# Antibody Fv substitutions against a YlxR domain-containing protein

The target is a YlxR domain-containing protein from the Terrabacteria group.

Target sequence: MKKVPLRMCVVTRNREEKRNLLRIVKTPTGEIQVDTTGKLNGKGAYITKSKEVLEIAKKNKALDRALELEIPESIYEEIEKYI

Starting Fv, each chain numbered sequentially: VH: QVQLPESGPRLVKPSETLSLTCSVSGESISNSKFHWTWIRQHPGKGLEWIGNINYRRSLNYSPSLKTRLTISIDTSKNQFYLRLNSATAADTAVYYCARSRSATLSPGIILHRMDVWGQGTTVTVSS VL: DIVMTQSPLSLPVTPGEPASISCRSSQSVELRNIISVVDWYLQKPGQSPQLLIYLAFIQNSGVPDRFSGSGSGTYFTLKISRVEAEDVGVYYCMQTLQDPPTFGQGTKVEIK

Backbone model:
């Protein structure tokens, strides 16, 4: 059985199995997308799929720092669909 | 709708055992997301956490009460219990049971919040 | 034990005006320097406590937007942007980072 790779949640700084995380990508054109496939090109940041982590991310701007741009509210709304 | 009524004797004599039951309805006490919690409120004073238990009987006790305190659970009856030996007048309080919802933010670290409370029951320790 | 100290202990308010309650911990209640493990409860007259705010700033489901929480380290604040008559009662802060969990002594909010 293949072991799932670990990634770090940018909010908690914990390393977790990728399946418990949601990838948020800054594409080469500078767009922010939620990446459920793991295949989108660009700079990725991971967050734990939880309400608490999402609310902390909004408050402390963890995704904005990780991706080096302002995260649109529409992206946070899209993330909520997967939690 | 989850409800947590407390029950038991309302008058306890000094040196005897204070015993209460929390009956959980609308939710399984065996749900691994929760700890089942006792809290009390002394007359004219604030709140004091007593302890909790989960369905696997993992226990946490207030250090100040630990030597007199037993918390237990009966998953078949969907109930959990408080037993406090050697009661004194200082144990007179309103006793609440509460559900502590867990969130795991980090390995080995579980955050708790008490999102459902019983209505409370007054226990008087008096001769 | 972590001591939680609230101020003020009594807070007379005028409906429609803002109110603020502070809570100070005797030592840091931050998990990994990221998350403040402080919750706020309201006990309305004759009722059991109800959860308002958790993790210092997250509103519990069904809590009106006029309630907000803030703070970090050892100092935390609950704010009511416009007080309503139904907001009277005793407000408690609580830390659950270290055992035993501990409450503040309470702040009684009442209409002037």
């Amino acid at each position: 059985m293949k072991k799932v790779p670990l990634r770090m949640c940018v909010v908690t700084r914990n390393r977790e199995e990728k399946r418990n995380l949601l990838r948020i990508v800054k594409t080469p054109t500078g767009e922010i997308q939620v990446d459920t496939t793991g295949k989108l090109n660009g700079k990725g940041a991971y967050i734990t799929k939880s309400k608490e982590v999402l609310e902390i991310a909004k408050k402390n701007k963890a995704l904005d720092r990780a991706l080096e741009l302002e995260i649109p509210e529409s992206i946070y709304e899209e993330i909520e669909k997967y939690i | 709708q989850v409800q947590l009524p407390e029950s038991g004797p309302r008058l306890v004599k000094p040196s005897e055992t204070l015993s209460l039951t929390c009956s959980v309805s609308g939710e399984s006490i065996s749900n691994s997301k929760f700890h089942w919690t006792w809290i009390r409120q002394h007359p004219g004073k604030g709140l004091e956490w007593i302890g909790n238990i989960n369905y696997r009987r993992s226990l946490n006790y207030s250090p100040s009460l630990k030597t007199r305190l037993t918390i237990s659970i009966d998953t078949s009856k969907n109930q959990f219990y408080l037993r406090l030996n050697s009661a004194t007048a200082a144990d007179t309080a309103v006793y609440y049971c509460a559900r502590s919802r867990s969130a795991t933010l980090s390995p080995g670290i579980i955050l708790h919040r008490m999102d459902v409370w019983g209505q409370g029951t007054t226990v008087t320790v008096s001769s | 034990d972590i001591v939680m100290t609230q101020s003020p202990l009594s807070l007379p308010v005028t409906p429609g005006e803002p109110a603020s309650i502070s809570c100070r911990s005797s030592q840091s209640v931050e998990l990994r320097n990221i998350i403040s493990v402080v919750d706020w409860y309201l006990q309305k007259p004759g009722q059991s406590p109800q959860l308002l705010i958790y993790l210092a700033f997250i509103q519990n489901s069904g809590v009106p937007d006029r309630f907000s929480g803030s703070g970090s380290g050892t100092y935390f604040t609950l704010k009511i942007s416009r007080v309503e008559a139904e907001d009277v009662g005793v407000y408690y802060c609580m830390q659950t980072l270290q055992d035993p969990p501990t409450f503040g002594q309470g702040t009684k909010v009442e209409i002037k």

All structures and binding effects here are computed estimates that would need experimental confirmation.

## CDR-L2 and the surrounding loops

With VL Y54->M and VL I58->H in place, the first candidate is predicted to engage the target far worse than the starting design, which is the initial template. Framework residue VL Y54 packs against target E52, and VL I58 in CDR-L2 against target E52 and E55, both on a helix. The candidate has no reliable pose, and the substitutions' effects cannot be separated.

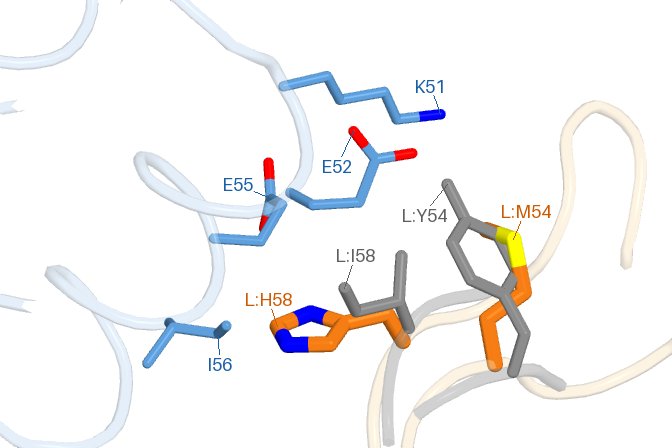
VL I58->H and Y54->M overlaid on the template pose (old side chains gray, new orange), with target K51, E52, E55 and I56 in blue. These views use one predicted model apiece and draw its polar contacts as dashes; some don't hold up in repeat predictions, and the text doesn't count them.

For VH S106->Y, VL I35->M and VL I58->S, the computed effect on binding is strongly unfavorable. In the template, VH S106 in CDR-H3 hydrogen-bonds to target N14, and VL I35 in CDR-L1 rests on target I56. Three contact residues change at once, and no dependable complex emerges.

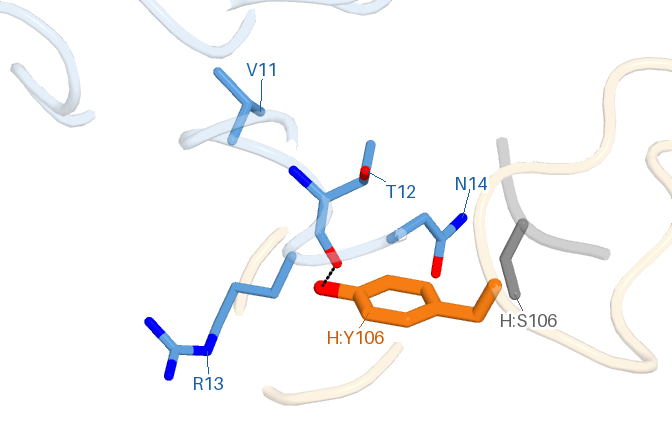
VH S106->Y beside target V11, T12, R13 and N14.

A candidate carrying VH A103->T, VH S106->K and VL F57->L is predicted to bind on par with the template, which is kept. VH T103 replaces packing on target E52 with a hydrogen bond, while VH K106 only grazes target N14. VL F57 covers target E55, I56 and K59, but the smaller leucine retains only K59. VH T104 gains a hydrogen bond to target S50, and VH L105 gains packing on target I56, so gains may offset losses.

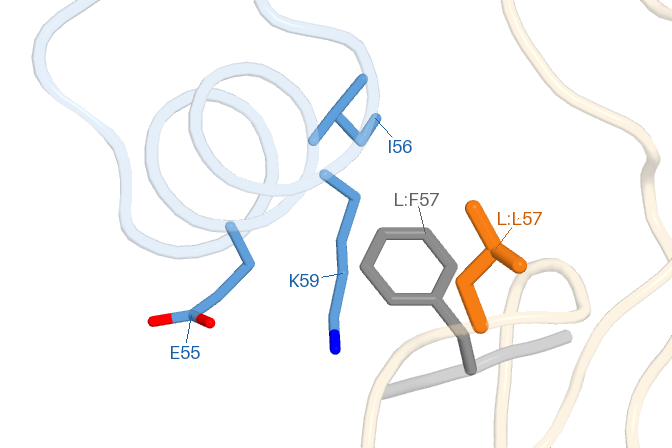
VL F57->L with target E55, I56 and K59.

Applied to the template, VH A103->R, VL R32->Y and VL Q59->Y strongly disfavor modelled binding. The substitutions put a long side chain where alanine meets target E52 and remove the VL arginine that hydrogen-bonds to target N14. VL Q59 has no stable contact to lose. Without a credible pose, the cause remains open.

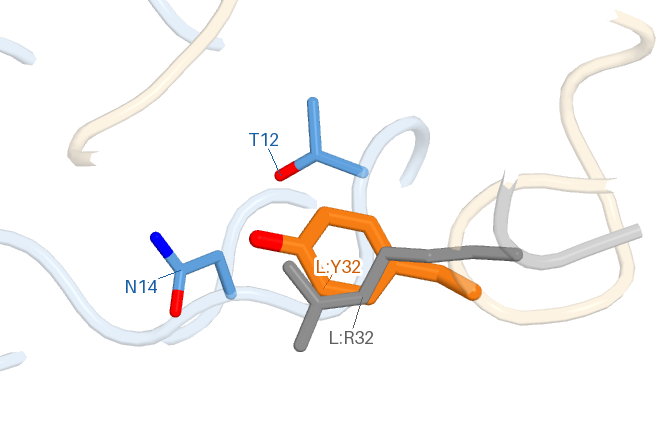
VL R32->Y near target T12 and N14.

With VL I58->S alone, the target is predicted to be engaged far worse, and no convincing pose forms. Serine is probably too small and polar to replace isoleucine against the carbon portions of target E52 and E55. This substitution could by itself explain the second candidate's result.

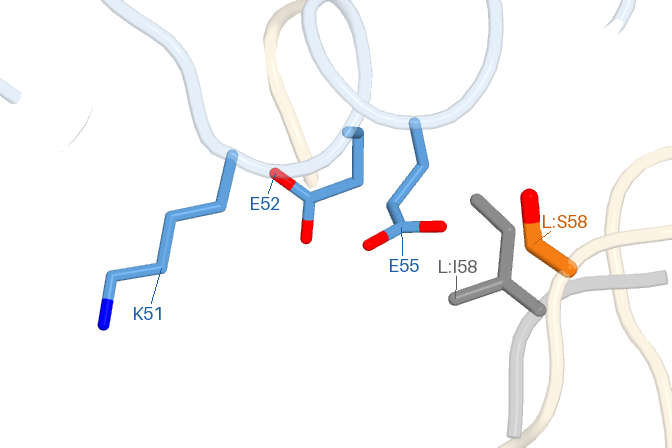
VL I58->S facing target K51, E52 and E55.

The computed effect of VL Q59->R is essentially null, and the template stands. Neither side chain holds a target contact, so the added positive charge apparently finds no partner.

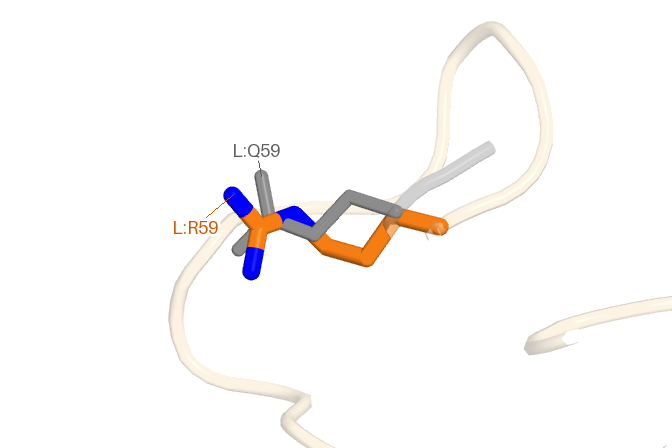
VL Q59->R, with no target residue close enough to show.

The VL I58->F candidate is expected to bind far more loosely than the template. Phenylalanine keeps the position hydrophobic, yet the packing on target E52 and E55 gives way to an uncertain pose. Together with the serine result, this suggests that the site needs isoleucine's size and branched shape.

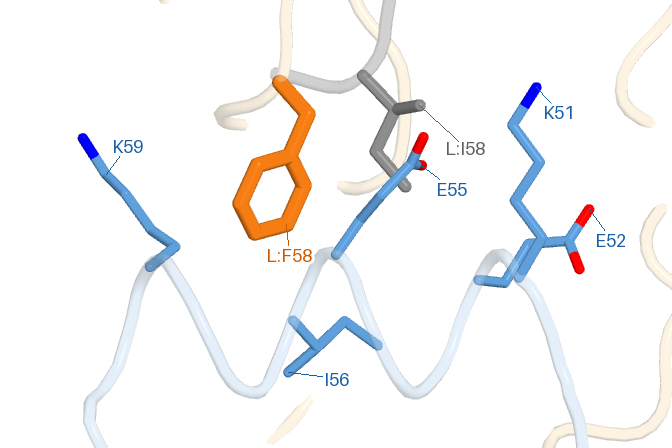
VL I58->F among target K51, E52, E55, I56 and K59.

Introduced into the template, VL F57->W disfavors predicted binding. Phenylalanine lies across target E55, I56 and K59, whereas the tryptophan candidate has no reliable placement. Since leucine is tolerated alongside other substitutions, the larger double ring may exceed the available space.

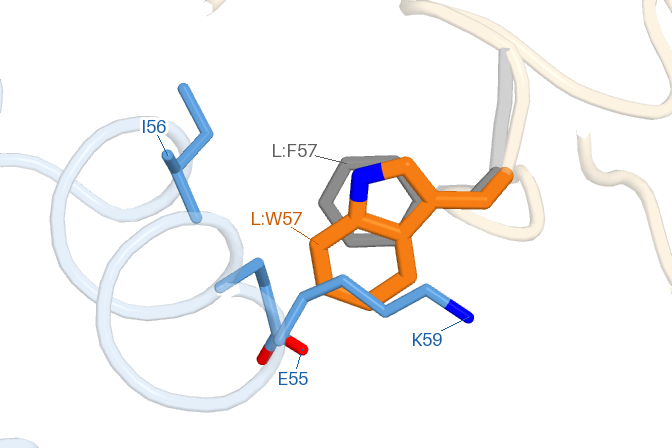
VL F57->W overlaid on the template pose, with target E55, I56 and K59.

## CDR-H3 and its VL partners

With VH L111->F in place, the target is predicted to be engaged better, and this candidate becomes the template. Neither residue at this CDR-H3 position contacts the target steadily, and VH A103 loses its packing on target E52. The contacts do not explain the gain, though an effect on loop shape is possible.

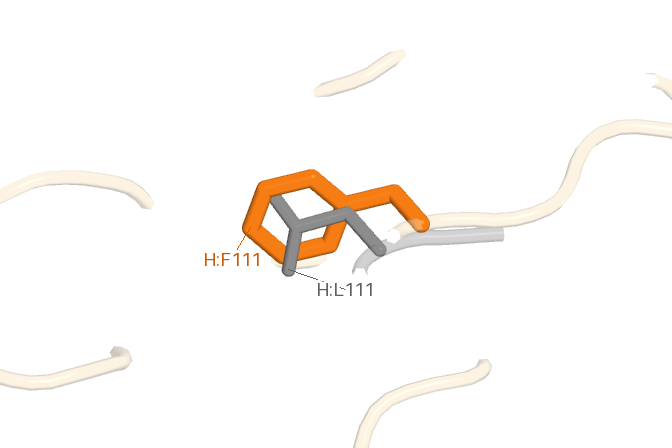
VH L111->F, with no target residue near enough to be drawn.

For VH S106->M, VL L55->P and VL I58->K, the modelled effect is strongly unfavorable, with no trustworthy pose. Methionine lacks the hydroxyl that serine offers target N14, and proline constrains the backbone where VL L55 meets target E52. Lysine could in principle pair with target E52 or E55, but it replaces an isoleucine already shown to be sensitive.

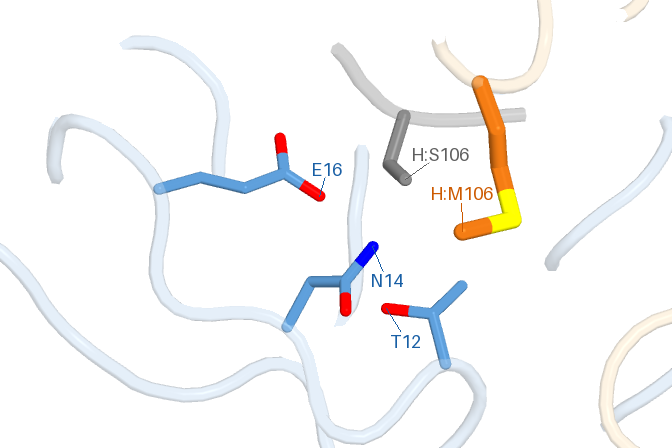
VH S106->M overlaid on the template pose, near target T12, N14 and E16.

A candidate with VH L105->H and VL R32->Y is expected to bind far more loosely. In the template, VH L105 packs against target E52, V53 and I56, a partly hydrophobic patch that may suit a polar ring poorly. The pose is unresolved, and VL R32->Y again removes a hydrogen-bond donor to target N14, so either substitution could be responsible.

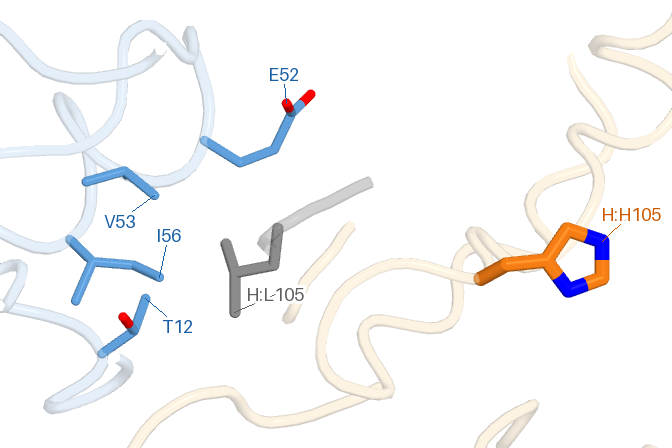
VH L105->H overlaid on the template pose, with target T12, E52, V53 and I56.

Applied together, VH L105->I, VL L31->Y and VL I35->V favor predicted binding, and all three enter the template. VH I105 trades leucine's packing for light contact with target T12, E16, T48, E52, V53 and I56. VL V35 still rests on target I56, and VL position 31 remains without a steady contact. VH A103 regains target E52, and the VH T104 backbone hydrogen-bonds to target S50. The loop may settle differently, but no single substitution can be credited.

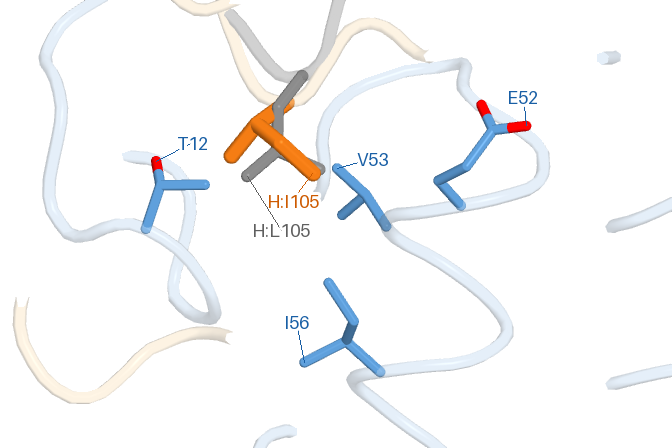
VH L105->I with target T12, E52, V53 and I56.

With VH T104->I, VL I34->N and VL Y54->R in place, predicted engagement is far worse, and the pose is uncertain. VH T104 binds target S50 through its backbone, which isoleucine could also do. The VL substitutions put polar asparagine where isoleucine packs on target T12, and remove a tyrosine that both packs against and hydrogen-bonds to target E52.

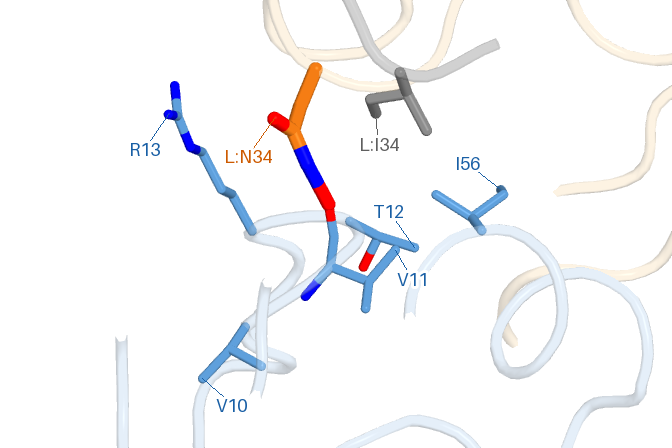
VL I34->N beside target V10, V11, T12, R13 and I56.

The computed effect of VH A103->G, VL F57->L and VL I58->S is strongly unfavorable. All three shrink side chains that lie on the target helix from E52 to K59, and no dependable complex results. VL I58->S is damaging alone, so little can be inferred about the other two.

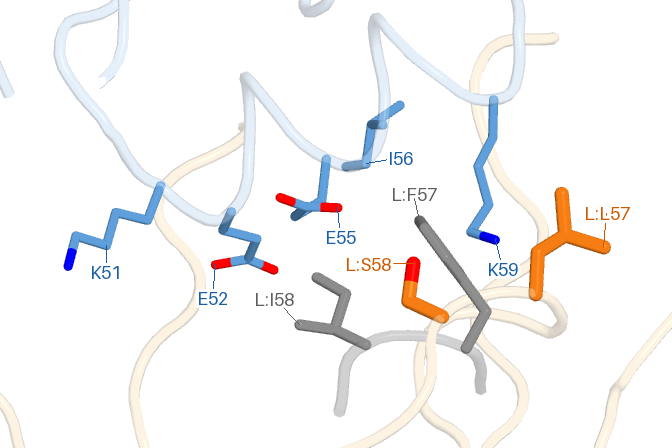
VL F57->L and I58->S with target K51, E52, E55, I56 and K59.

## Along the CDR-H3 loop

The candidate with VH T104->I and VH M114->A is predicted to bind more tightly and becomes the template. The backbone at VH 104 now hydrogen-bonds to target E52 as well as S50, while VH 114 has no steady contact before or after. Either substitution might reposition the loop. The tolerance of isoleucine here points to the VL substitutions as the likelier problem in the earlier candidate containing VH T104->I.

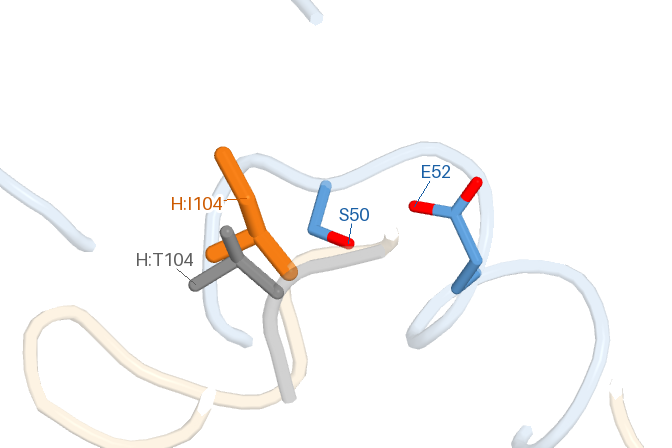
VH T104->I next to target S50 and E52.

Applied to the template, the reversions VH I104->T and VH I105->L are roughly neutral for modelled binding and are not adopted. VH T104 keeps only the backbone bond to target S50. VH L105 replaces diffuse contacts with packing on target V53 and I56 and a backbone bond to target T48, and VH I109 gains packing on target T12. The two pairs appear interchangeable, so the earlier gains may owe something to the accompanying substitutions.

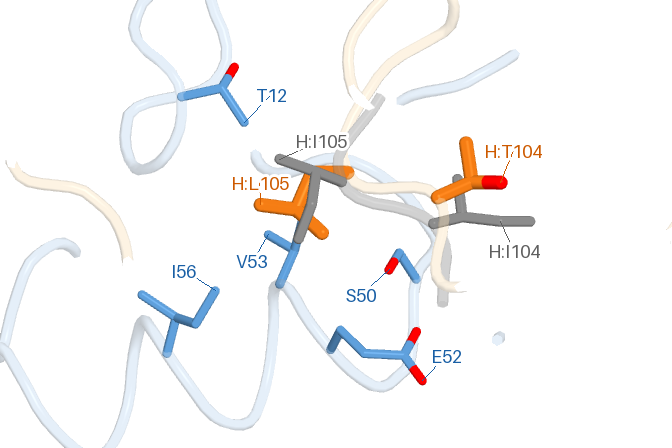
VH I105->L and I104->T with target T12, S50, E52, V53 and I56.

With VH I105->M, VH I109->T and VH R113->N in place, the target is predicted to be engaged worse, and the template is retained. VH M105 packs on target T12 and I56, and VL R32 regains a hydrogen bond to target N14. However, VH 109 loses its slight contact with target N14, and neutral asparagine cannot maintain the salt bridge from VH R113 to target E52. That lost charge pair is a plausible cause, though it is not tested alone.

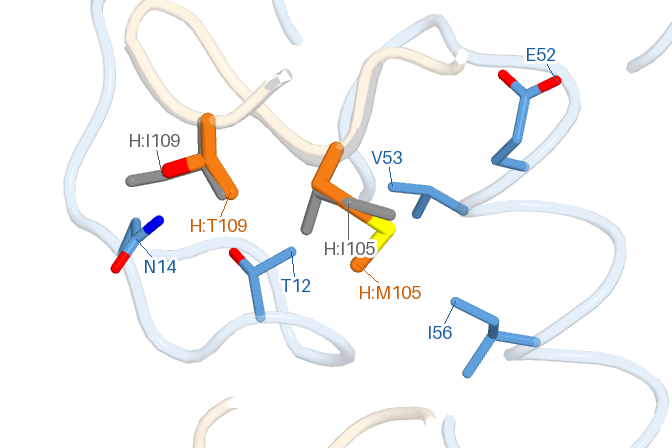
VH I105->M and I109->T with target T12, N14, E52, V53 and I56.

## The interface as a whole

The best design carries VH T104->I, L105->I, L111->F and M114->A, with VL L31->Y and I35->V. It is predicted to bind far better than the starting design, with a confidently modelled interface.

Final Fv: VH: QVQLPESGPRLVKPSETLSLTCSVSGESISNSKFHWTWIRQHPGKGLEWIGNINYRRSLNYSPSLKTRLTISIDTSKNQFYLRLNSATAADTAVYYCARSRSAIISPGIIFHRADVWGQGTTVTVSS VL: DIVMTQSPLSLPVTPGEPASISCRSSQSVEYRNIVSVVDWYLQKPGQSPQLLIYLAFIQNSGVPDRFSGSGSGTYFTLKISRVEAEDVGVYYCMQTLQDPPTFGQGTKVEIK

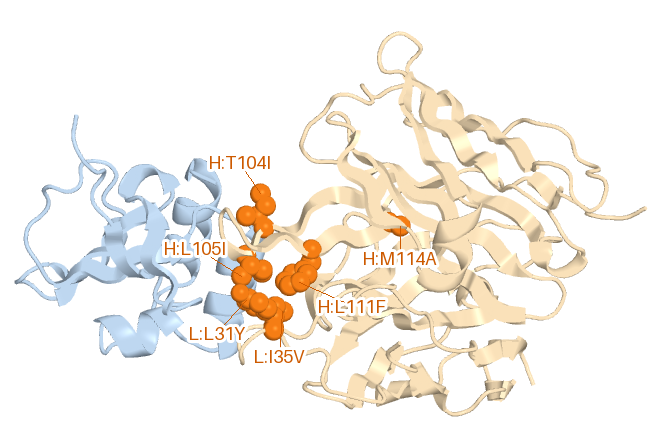
The final complex, with the target pale blue, the Fv pale orange and side chains that differ from the start as orange spheres.

The predictions favor a binder that surrounds target E52, with a positive charge at VH R113, a hydrogen-bonding ring at VL Y54, a backbone bond from VH 104, and nonpolar packing from VH A103, VL L55 and VL I58. Further along the target helix, they favor phenylalanine at VL 57 across E55, I56 and K59, and valine or isoleucine at VL 35 against I56. Elsewhere, VH S106 supplies a small polar partner for target N14, VL I34 a hydrophobic one for target T12, and VH P107 packs on target E16 and N20.

The computed gains come from candidates that preserve the CDR-L2 contacts while placing phenylalanine at VH 111, keeping VH 105 aliphatic or altering residues with no steady contact. The clearest substitutions to avoid are serine or phenylalanine at VL 58 and tryptophan at VL 57. Replacing VL Y54, VL R32 or VH R113 also accompanies weaker predicted binding, although only in combination with other substitutions.